Student: The target is Chromobox protein 3-like from Aphis.

Target sequence: MGNRKKYIFDPHKDPFINGYKCGLRPRAILAVVKIRGSRYCIMKWKGTEDASFVKYTFARDKFPVIVIKFYEQLAIQLQRE

Starting antibody Fv, numbered sequentially along each chain: VH: EVQLLESGGDLIQPGGSLRLSCAASGVTLSNYSMSWVRQAPGKGLEWVSIIIIGGFEYYADSVKGRFTISRDNSKNTLYLQMHSLRAEDTAVYYCARWIYVAGFSVWGKGTTVTVSS VL: DIVMTQSPSFLSASVGDRVTITCRASQGDDDVLAWYQQKPGKAPKLLIQAVSILSSGVPSRFSGSGSGTEFTLTISSLQPEDFATYYCQQSEVIPFTFGQGTKVEIK

Here is the predicted structure of the unmutated complex.
């Protein structure tokens, strides 16, 4: 195994931990919000029930289909509201 | 039908503590971002706190360090734990469901907190 | 924080009047602005989402417009049930902020 450090996904310790960089794959965007001038996706990850914040631009560039699906579902929801 | 019902408002002295509850029906709270919004007598609306999907919490500066938002998914209930209450915390407290882009789409009926000697 | 300023704070009008309420944001953003109606003793009710989208069940006499820092709520022909207090709100940037409110009363 050597000295290779395993990257642990723990959003309770760091809400901004990027699950993709921990080896996880995205399941869905749960919400979008602006915090301190930056837009974040709240990303749910495959293989865990936990979510974390991912910068919108990262999600848009890396997971464009996930972003598109979120906005399609949002448009449907807004018609009911 | 989505309904939100707040409870736990009371008359309390400055420095006191109080826990507000918001019971939900027709909706699973863990699927939504939920917020507390308050309104002082004769005044406008003031956002207090939100618990975002995934469990992330944010607070208005005026209550940061004194109030804690939480939820109990088994009871489908949102809470606001308030400590070190001040006269300026006197208000009707509403729980509300936040939807990105839409705003606060569903509101409870409110519960009244009065902080006075 | 984005400060939302409504004008007027108070408005006296008659049934049938056209009413316009203005909301100004201290900073321009992505035009994520809501309008709420509140009657005395009641919780606020969402009227308009995203500047101009009417919420379900809201009469077509209500409309919203604007962009950048300036937004308006218009009631084209005021009805007796429209006498209430109206609030704008920017609803994307934490902390969320409301205008101070506009009370619409019968003349």
């Amino acid at each position: 195994m050597g000295n290779r450090k395993k990257y642990i996904f723990d959003p309770h310790k760091d809400p901004f931990i990027n699950g993709y960089k921990c080896g996880l794959r995205p399941r869905a965007i749960l919400a979008v919000v602006k915090i301190r001038g930056s837009r974040y996706c709240i990303m749910k990850w495959k293989g865990t029930e936990d979510a974390s914040f991912v910068k919108y631009t990262f999600a848009r560039d890396k997971f464009p289909v996930i972003v598109i699906k979120f906005y399609e579902q949002l448009a449907i929801q807004l018609q009911r509201e | 039908e989505v309904q939100l019902l707040e409870s736990g408002g009371d008359l309390i002295q400055p420095g006191g503590s109080l826990r507000l509850s918001c019971a939900a029906s027709g909706v699973t709270l863990s699927n939504y971002s939920m917020s507390w919004v308050r309104q002082a007598p004769g005044k406008g609306l003031e956002w207090v706190s939100i618990i975002i999907i995934g469990g992330f919490e944010y607070y208005a500066d005026s209550v940061k360090g004194r109030f804690t938002i939480s939820r109990d998914n088994s009871k489908n209930t949102l809470y606001l734990q308030m400590h070190s209450l001040r006269a300026e915390d006197t208000a009707v407290y509403y729980c509300a469901r936040w939807i990105y882009v839409a705003g606060f789409s569903v509101w409870g009926k409110g519960t009244t907190v009065t902080v006075s000697s | 924080d984005i400060v939302m300023t409504q004008s007027p704070s108070f408005l006296s009008a008659s049934v049938g009047d056209r009413v316009t309420i203005t909301c100004r944001a201290s900073q321009g953003d992505d035009d994520v602005l809501a309008w709420y109606q509140q009657k005395p003793g009641k919780a606020p009710k969402l009227l308009i989402q995203a500047v101009s989208i009417l919420s379900s069940g809201v009469p077509s006499r209500f409309s919203g417009s604007g962009s950048g820092t300036e937004f308006t709520l218009t009631i084209s022909s005021l009805q007796p049930e429209d006498f209430a207090t109206y609030y704008c709100q920017q609803s994307e940037v934490i902390p969320f902020t409301f205008g101070q409110g506009t009370k619409v009363e019968i003349k």

Tutor: All the structures and binding effects here come from computation rather than measurement.

Student: The first candidate is VH Ile53Pro, in CDR-H2, where isoleucine rests against the target's Leu30. What happens?

Tutor: It is predicted to bind more weakly than the starting design, our parent sequence until a swap improves on it. No reliable bound structure emerges, so the cause is unclear. Proline restricts the backbone, which may not suit the loop with its present neighbours.

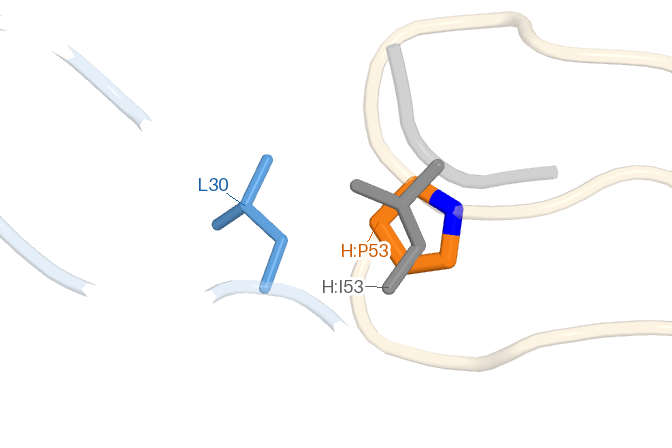
VH Ile53Pro beside target Leu30, with the old side chain gray, the new one orange and the target's residues blue. Dashes in these pictures mark polar contacts in a single prediction; the text follows the consensus of the predictions, so the two can differ.

Student: What about VL Glu92Trp? This CDR-L3 glutamate lies against target Lys34, shares a backbone hydrogen bond with it, and forms a salt bridge with target Arg39.

Tutor: That candidate is expected to be a weaker binder. Its placement on the target is uncertain, but a bulky, neutral ring is plausibly a poor substitute for an acid beside two positive side chains.

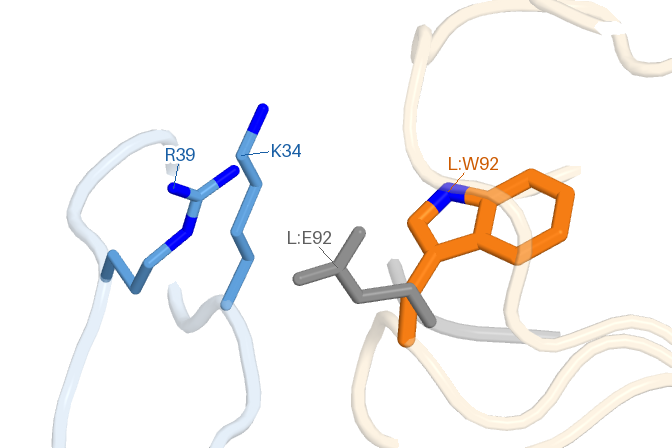
VL Glu92Trp with target Lys34 and Arg39.

Student: Suppose VH Ile53Pro comes together with VH Tyr100Ala. The isoleucine touches target Leu30, while the CDR-H3 tyrosine sits against target Val32, Phe70, Tyr71 and Leu74.

Tutor: The pair is predicted to impair binding severely, and there is no dependable model of the complex. Since the proline alone costs less, stripping the aromatic ring from that hydrophobic patch probably adds to the damage.

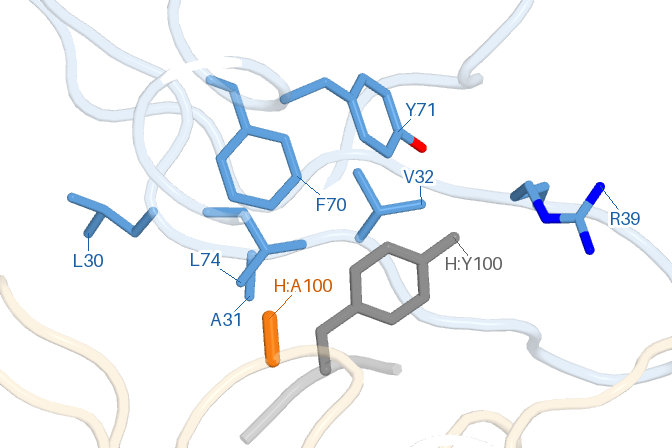
VH Tyr100Ala among target residues including Val32, Phe70, Tyr71 and Leu74.

Student: How does VL Glu92Arg fare, replacing the same glutamate next to target Lys34 and Arg39?

Tutor: It is predicted to bind much more weakly. The new contacts cannot be assigned with confidence. Reversing the charge beside a lysine and an arginine could turn attraction into repulsion, which would explain a larger loss than with neutral tryptophan.

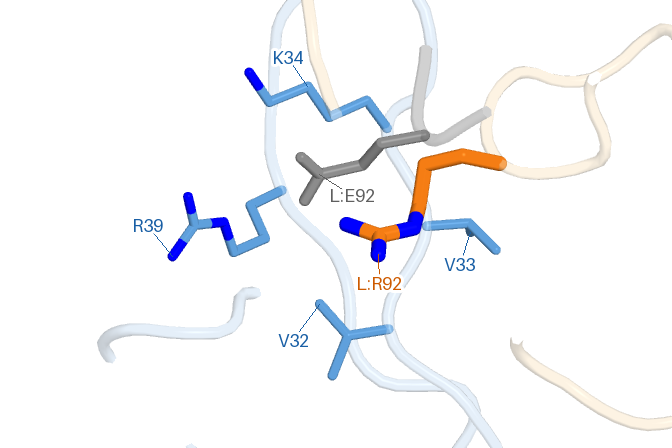
VL Glu92Arg with target Val32, Val33, Lys34 and Arg39.

Student: In CDR-L1, VL Asp30 forms salt bridges with target Lys34 and Arg39. What does VL Asp30Leu do?

Tutor: A much weaker binder is expected, again without a trustworthy bound structure. A greasy side chain may be unwelcome in this charged area, though this swap cannot separate the cost of adding leucine from that of removing aspartate.

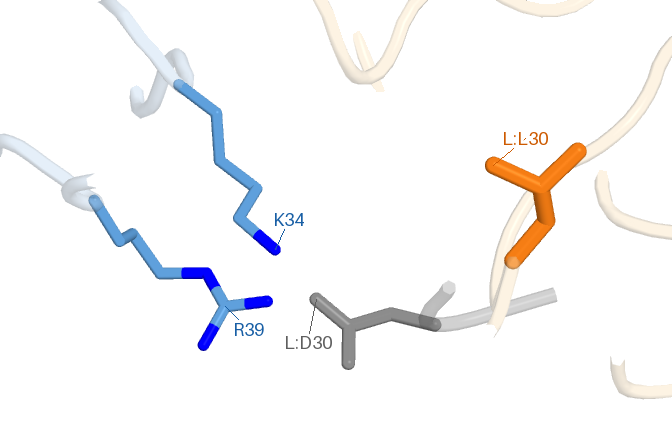
VL Asp30Leu laid onto the parent's pose, with target Lys34 and Arg39.

Student: And VL Val93Glu, in CDR-L3? The valine leans on target Lys34.

Tutor: This one is predicted to bind much more tightly, and it becomes the parent sequence. Glutamate keeps the Lys34 contact and adds a hydrogen bond to the backbone of target Gly37, which valine's side chain cannot make. Its charge probably also suits a stretch of target that carries Lys34, Arg36 and Arg39.

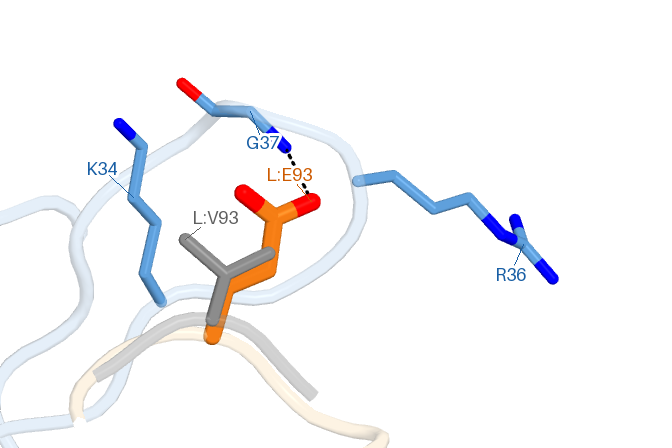
VL Val93Glu with target Lys34, Arg36 and Gly37.

Student: On that parent, what comes of VH Ile99Gln? The CDR-H3 isoleucine packs against Gln77 in a target helix.

Tutor: The swap is predicted to impair binding greatly. Glutamine only grazes Gln77, and target Glu81 loses its hydrogen bonds to VH Ser105 and VL Gln49, although VH Phe56 gains contact with target Ser52. The branched isoleucine may help seat this end of the target in a way that flexible, polar glutamine does not.

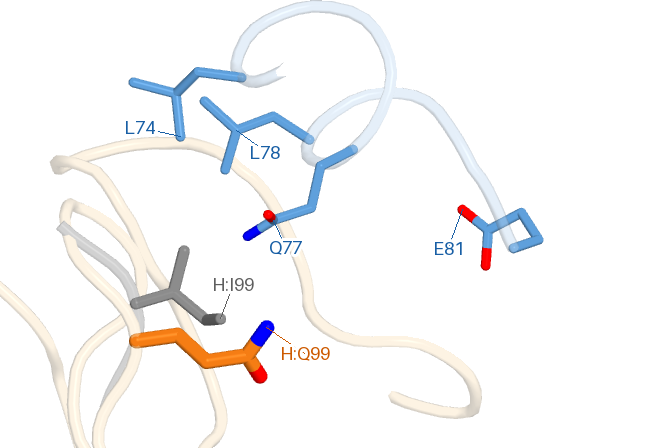
VH Ile99Gln with target Leu74, Gln77, Leu78 and Glu81.

Student: VH Tyr58 in CDR-H2 lies against target Ile35 and Phe53. What follows from VH Tyr58Arg?

Tutor: The candidate is expected to be a weaker binder. Arginine makes only glancing contact with target Phe16, Ile35 and Phe53, while VH Phe56 picks up target Ser52. These nonpolar target side chains likely pair better with an aromatic ring than with a charged group.

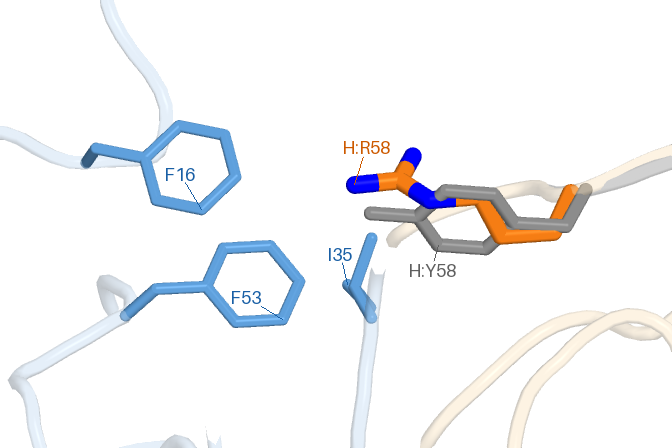
VH Tyr58Arg with target Phe16, Ile35 and Phe53.

Student: Next is VH Tyr32Arg, in CDR-H1, where the tyrosine just brushes target Gln77.

Tutor: It is predicted to bind far more weakly. Arginine finds no lasting partner on the target, and VL Gln49 and VL Ser55 lose their hydrogen bonds to the backbone of target Glu81. The tyrosine's own contact hardly explains so large a loss, so it may act indirectly by supporting nearby loops.

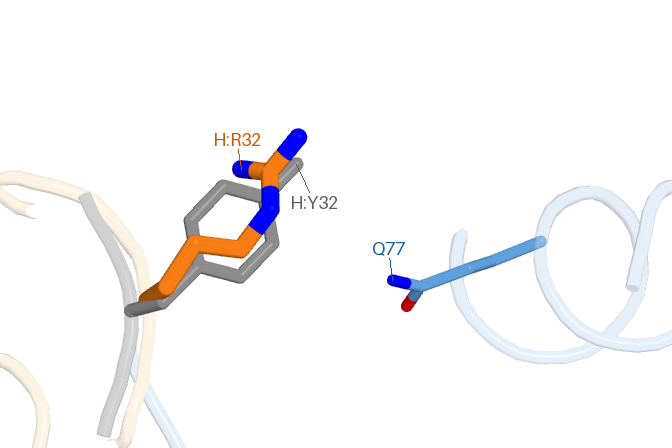
VH Tyr32Arg with target Gln77.

Student: What does VH Tyr100Ala do alone, at the ring that meets target Val32, Phe70, Tyr71 and Leu74?

Tutor: It is predicted to impair binding. Alanine scarcely reaches target Val32, Leu74 and Leu78, and the salt bridge from VL Asp29 to target Lys34 disappears. A methyl group seems too small to cover this patch spanning strand and helix.

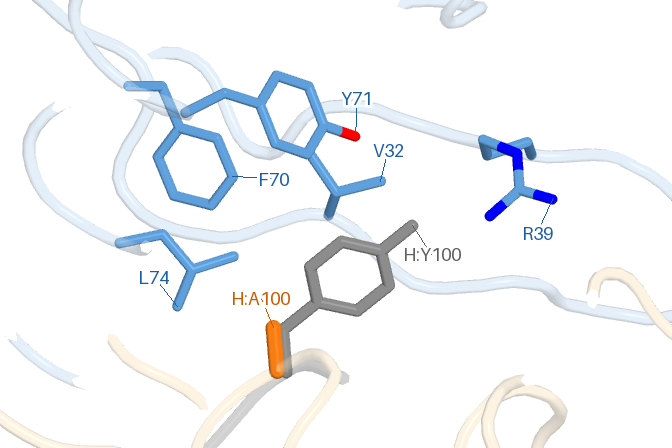
VH Tyr100Ala with target Val32, Arg39, Phe70, Tyr71 and Leu74.

Student: VH Ser105 in CDR-H3 touches target Glu81 and hydrogen-bonds to it. How about VH Ser105Tyr?

Tutor: That is expected to be a far weaker binder. Tyrosine still touches Glu81 and bonds to its backbone, but VL Gln49 and VL Ser55 lose their own bonds there. The large ring probably disturbs a polar network that serine fits into neatly.

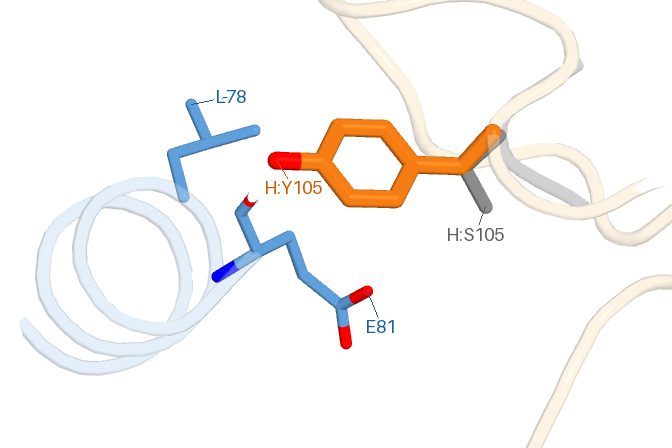
VH Ser105Tyr with target Leu78 and Glu81.

Student: Back at the aspartate that bridges to target Lys34 and Arg39, what about VL Asp30Gly?

Tutor: Predicted binding is about the same, so the parent sequence stays. Glycine has no stable target contact and VL Asp29 loses its bridge to Lys34, while VH Trp98 gains contact with target Val33. The aspartate thus looks dispensable here. Leucine's earlier penalty may reflect its bulk, or VL Glu93, absent then, may now make up for the missing charge.

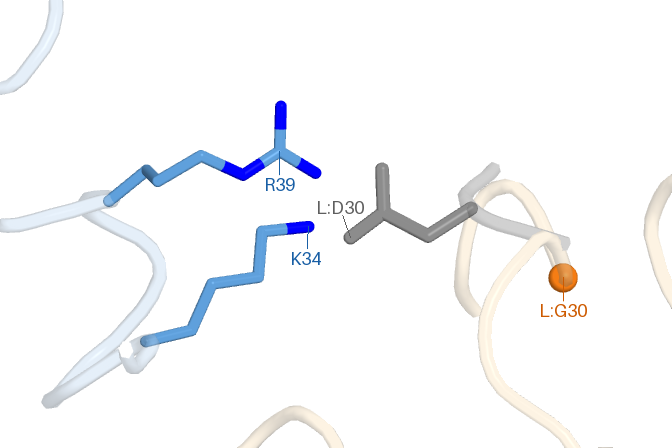
VL Asp30Gly with target Lys34 and Arg39.

Student: In the parent sequence, VH Val101 of CDR-H3 touches target Leu74. What is the effect of VH Val101Leu?

Tutor: The swap is predicted to improve binding and is carried forward into the parent sequence. Leucine reaches both Leu74 and Leu78 on the target helix. VH Ile99 also gains contact with target Glu81, and VL Gln49 bonds to the Leu78 backbone. The extra carbon likely lets the side chain cover the helix's hydrophobic face more fully.

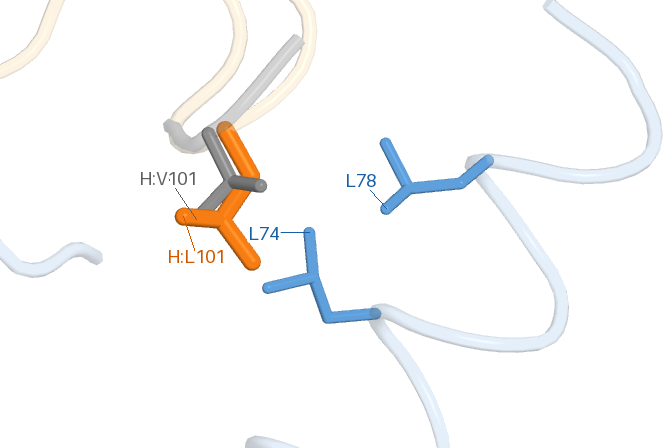
VH Val101Leu with target Leu74 and Leu78.

Student: And VL Ile53Lys? This CDR-L2 isoleucine makes only faint contact with target Leu78.

Tutor: It is expected to bind about as well as the parent sequence and is not kept. Lysine rests on Leu78 and hydrogen-bonds to its backbone, but VL Gln49 loses its bond to that same residue. One interaction appears to be traded for another.

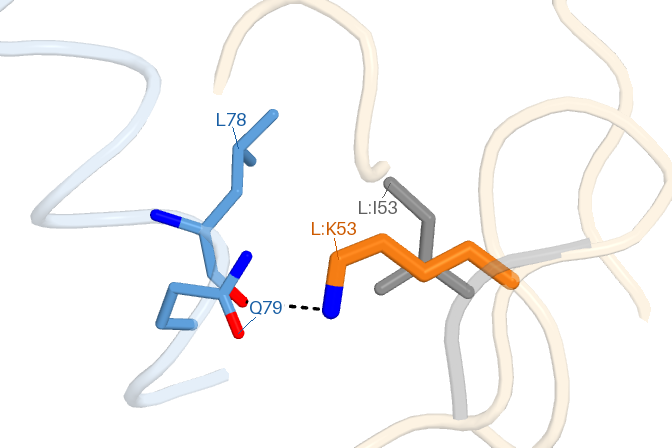
VL Ile53Lys with target Leu78 and Gln79.

Student: VL Asp29 in CDR-L1 has a salt bridge to target Lys34. What happens with VL Asp29Ser?

Tutor: Binding is predicted to be essentially unchanged, and the parent sequence stands. Serine makes no persistent target contact, VL Glu92 loses its bridge to target Arg39, and VH Trp98 gains contact with target Val33. With other acids nearby, this one may be redundant.

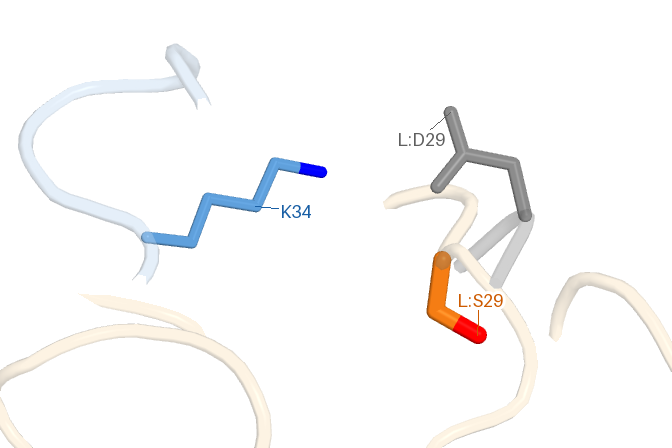
VL Asp29Ser with target Lys34.

Student: What about VH Ser105Glu, at the serine that hydrogen-bonds to target Glu81?

Tutor: This candidate is predicted to bind much more weakly. The new glutamate merely skims target Gln77. VH Arg97 loses its salt bridge to Glu81 and VH Ile99 its packing against Gln77 and Glu81, though VL Gln49 gains contact with target Leu78. Repulsion between the two acids is a likely cause, and as with tyrosine, size may matter too.

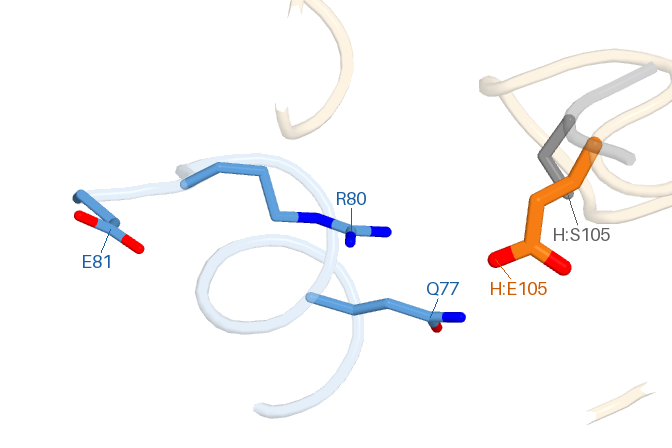
VH Ser105Glu with target Gln77, Arg80 and Glu81.

Student: How do VH Ile52Leu and VH Ile53Pro do together? These CDR-H2 isoleucines touch target Ile42 and Leu30, respectively.

Tutor: The candidate is expected to be a stronger binder and becomes the parent sequence. Leucine keeps target Ile42 and adds Phe53, while proline keeps target Leu30 and adds Ala31. VH Ile99 loses contact with target Glu81. Broader packing on the target's strands may explain the gain, but neither swap can take the credit alone. Proline was unfavorable in the starting design, so its effect may depend on its neighbour or on the other retained swaps.

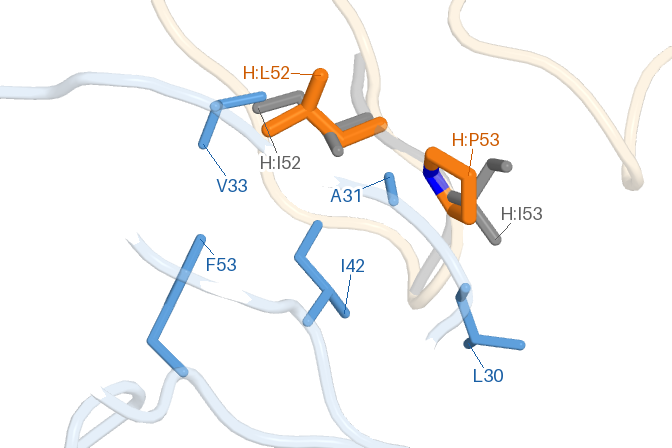
VH Ile52Leu and VH Ile53Pro with target Leu30, Ala31, Val33, Ile42 and Phe53.

Student: Which design is best overall?

Tutor: The one combining VL Val93Glu with VH Val101Leu, VH Ile52Leu and VH Ile53Pro. It is predicted to bind much more tightly than the start, and its interface is modelled with confidence.

Final sequence: VH: EVQLLESGGDLIQPGGSLRLSCAASGVTLSNYSMSWVRQAPGKGLEWVSIILPGGFEYYADSVKGRFTISRDNSKNTLYLQMHSLRAEDTAVYYCARWIYLAGFSVWGKGTTVTVSS VL: DIVMTQSPSFLSASVGDRVTITCRASQGDDDVLAWYQQKPGKAPKLLIQAVSILSSGVPSRFSGSGSGTEFTLTISSLQPEDFATYYCQQSEEIPFTFGQGTKVEIK

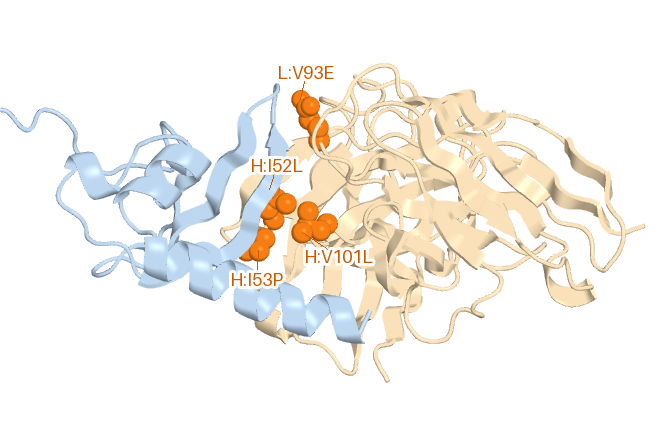
The whole final complex, with the target pale blue, the binder pale orange and the side chains that differ from the start as orange spheres.

Student: So what does this target want from a binder?

Tutor: The predictions favor hydrophobic cover for its strands and helix. That means an aromatic ring at VH 100 against target Val32, Phe70, Tyr71 and Leu74, leucine at VH 101 across target Leu74 and Leu78, and VH Leu52 with VH Pro53 alongside VH Phe56 and VH Tyr58 on the strands.

Near target Lys34 and Arg39, they favor glutamates at VL 92 and VL 93, with VL Ile94 bonding backbone to backbone with Lys34. Once VL Glu93 is present, either VL Asp29 or VL Asp30 can give way to a small neutral residue. Around target Gln77 and Glu81, they favor keeping VH Ile99, VH Tyr32 and the polar network of VH Arg97, a small VH Ser105, VL Gln49, VL Ser55 and VL Ser56.

They argue against arginine or tryptophan at VL 92, leucine at VL 30, arginine at VH 32 or VH 58, glutamine at VH 99, alanine at VH 100, proline at VH 53 as a lone change to the start, and a bulky or acidic side chain at VH 105.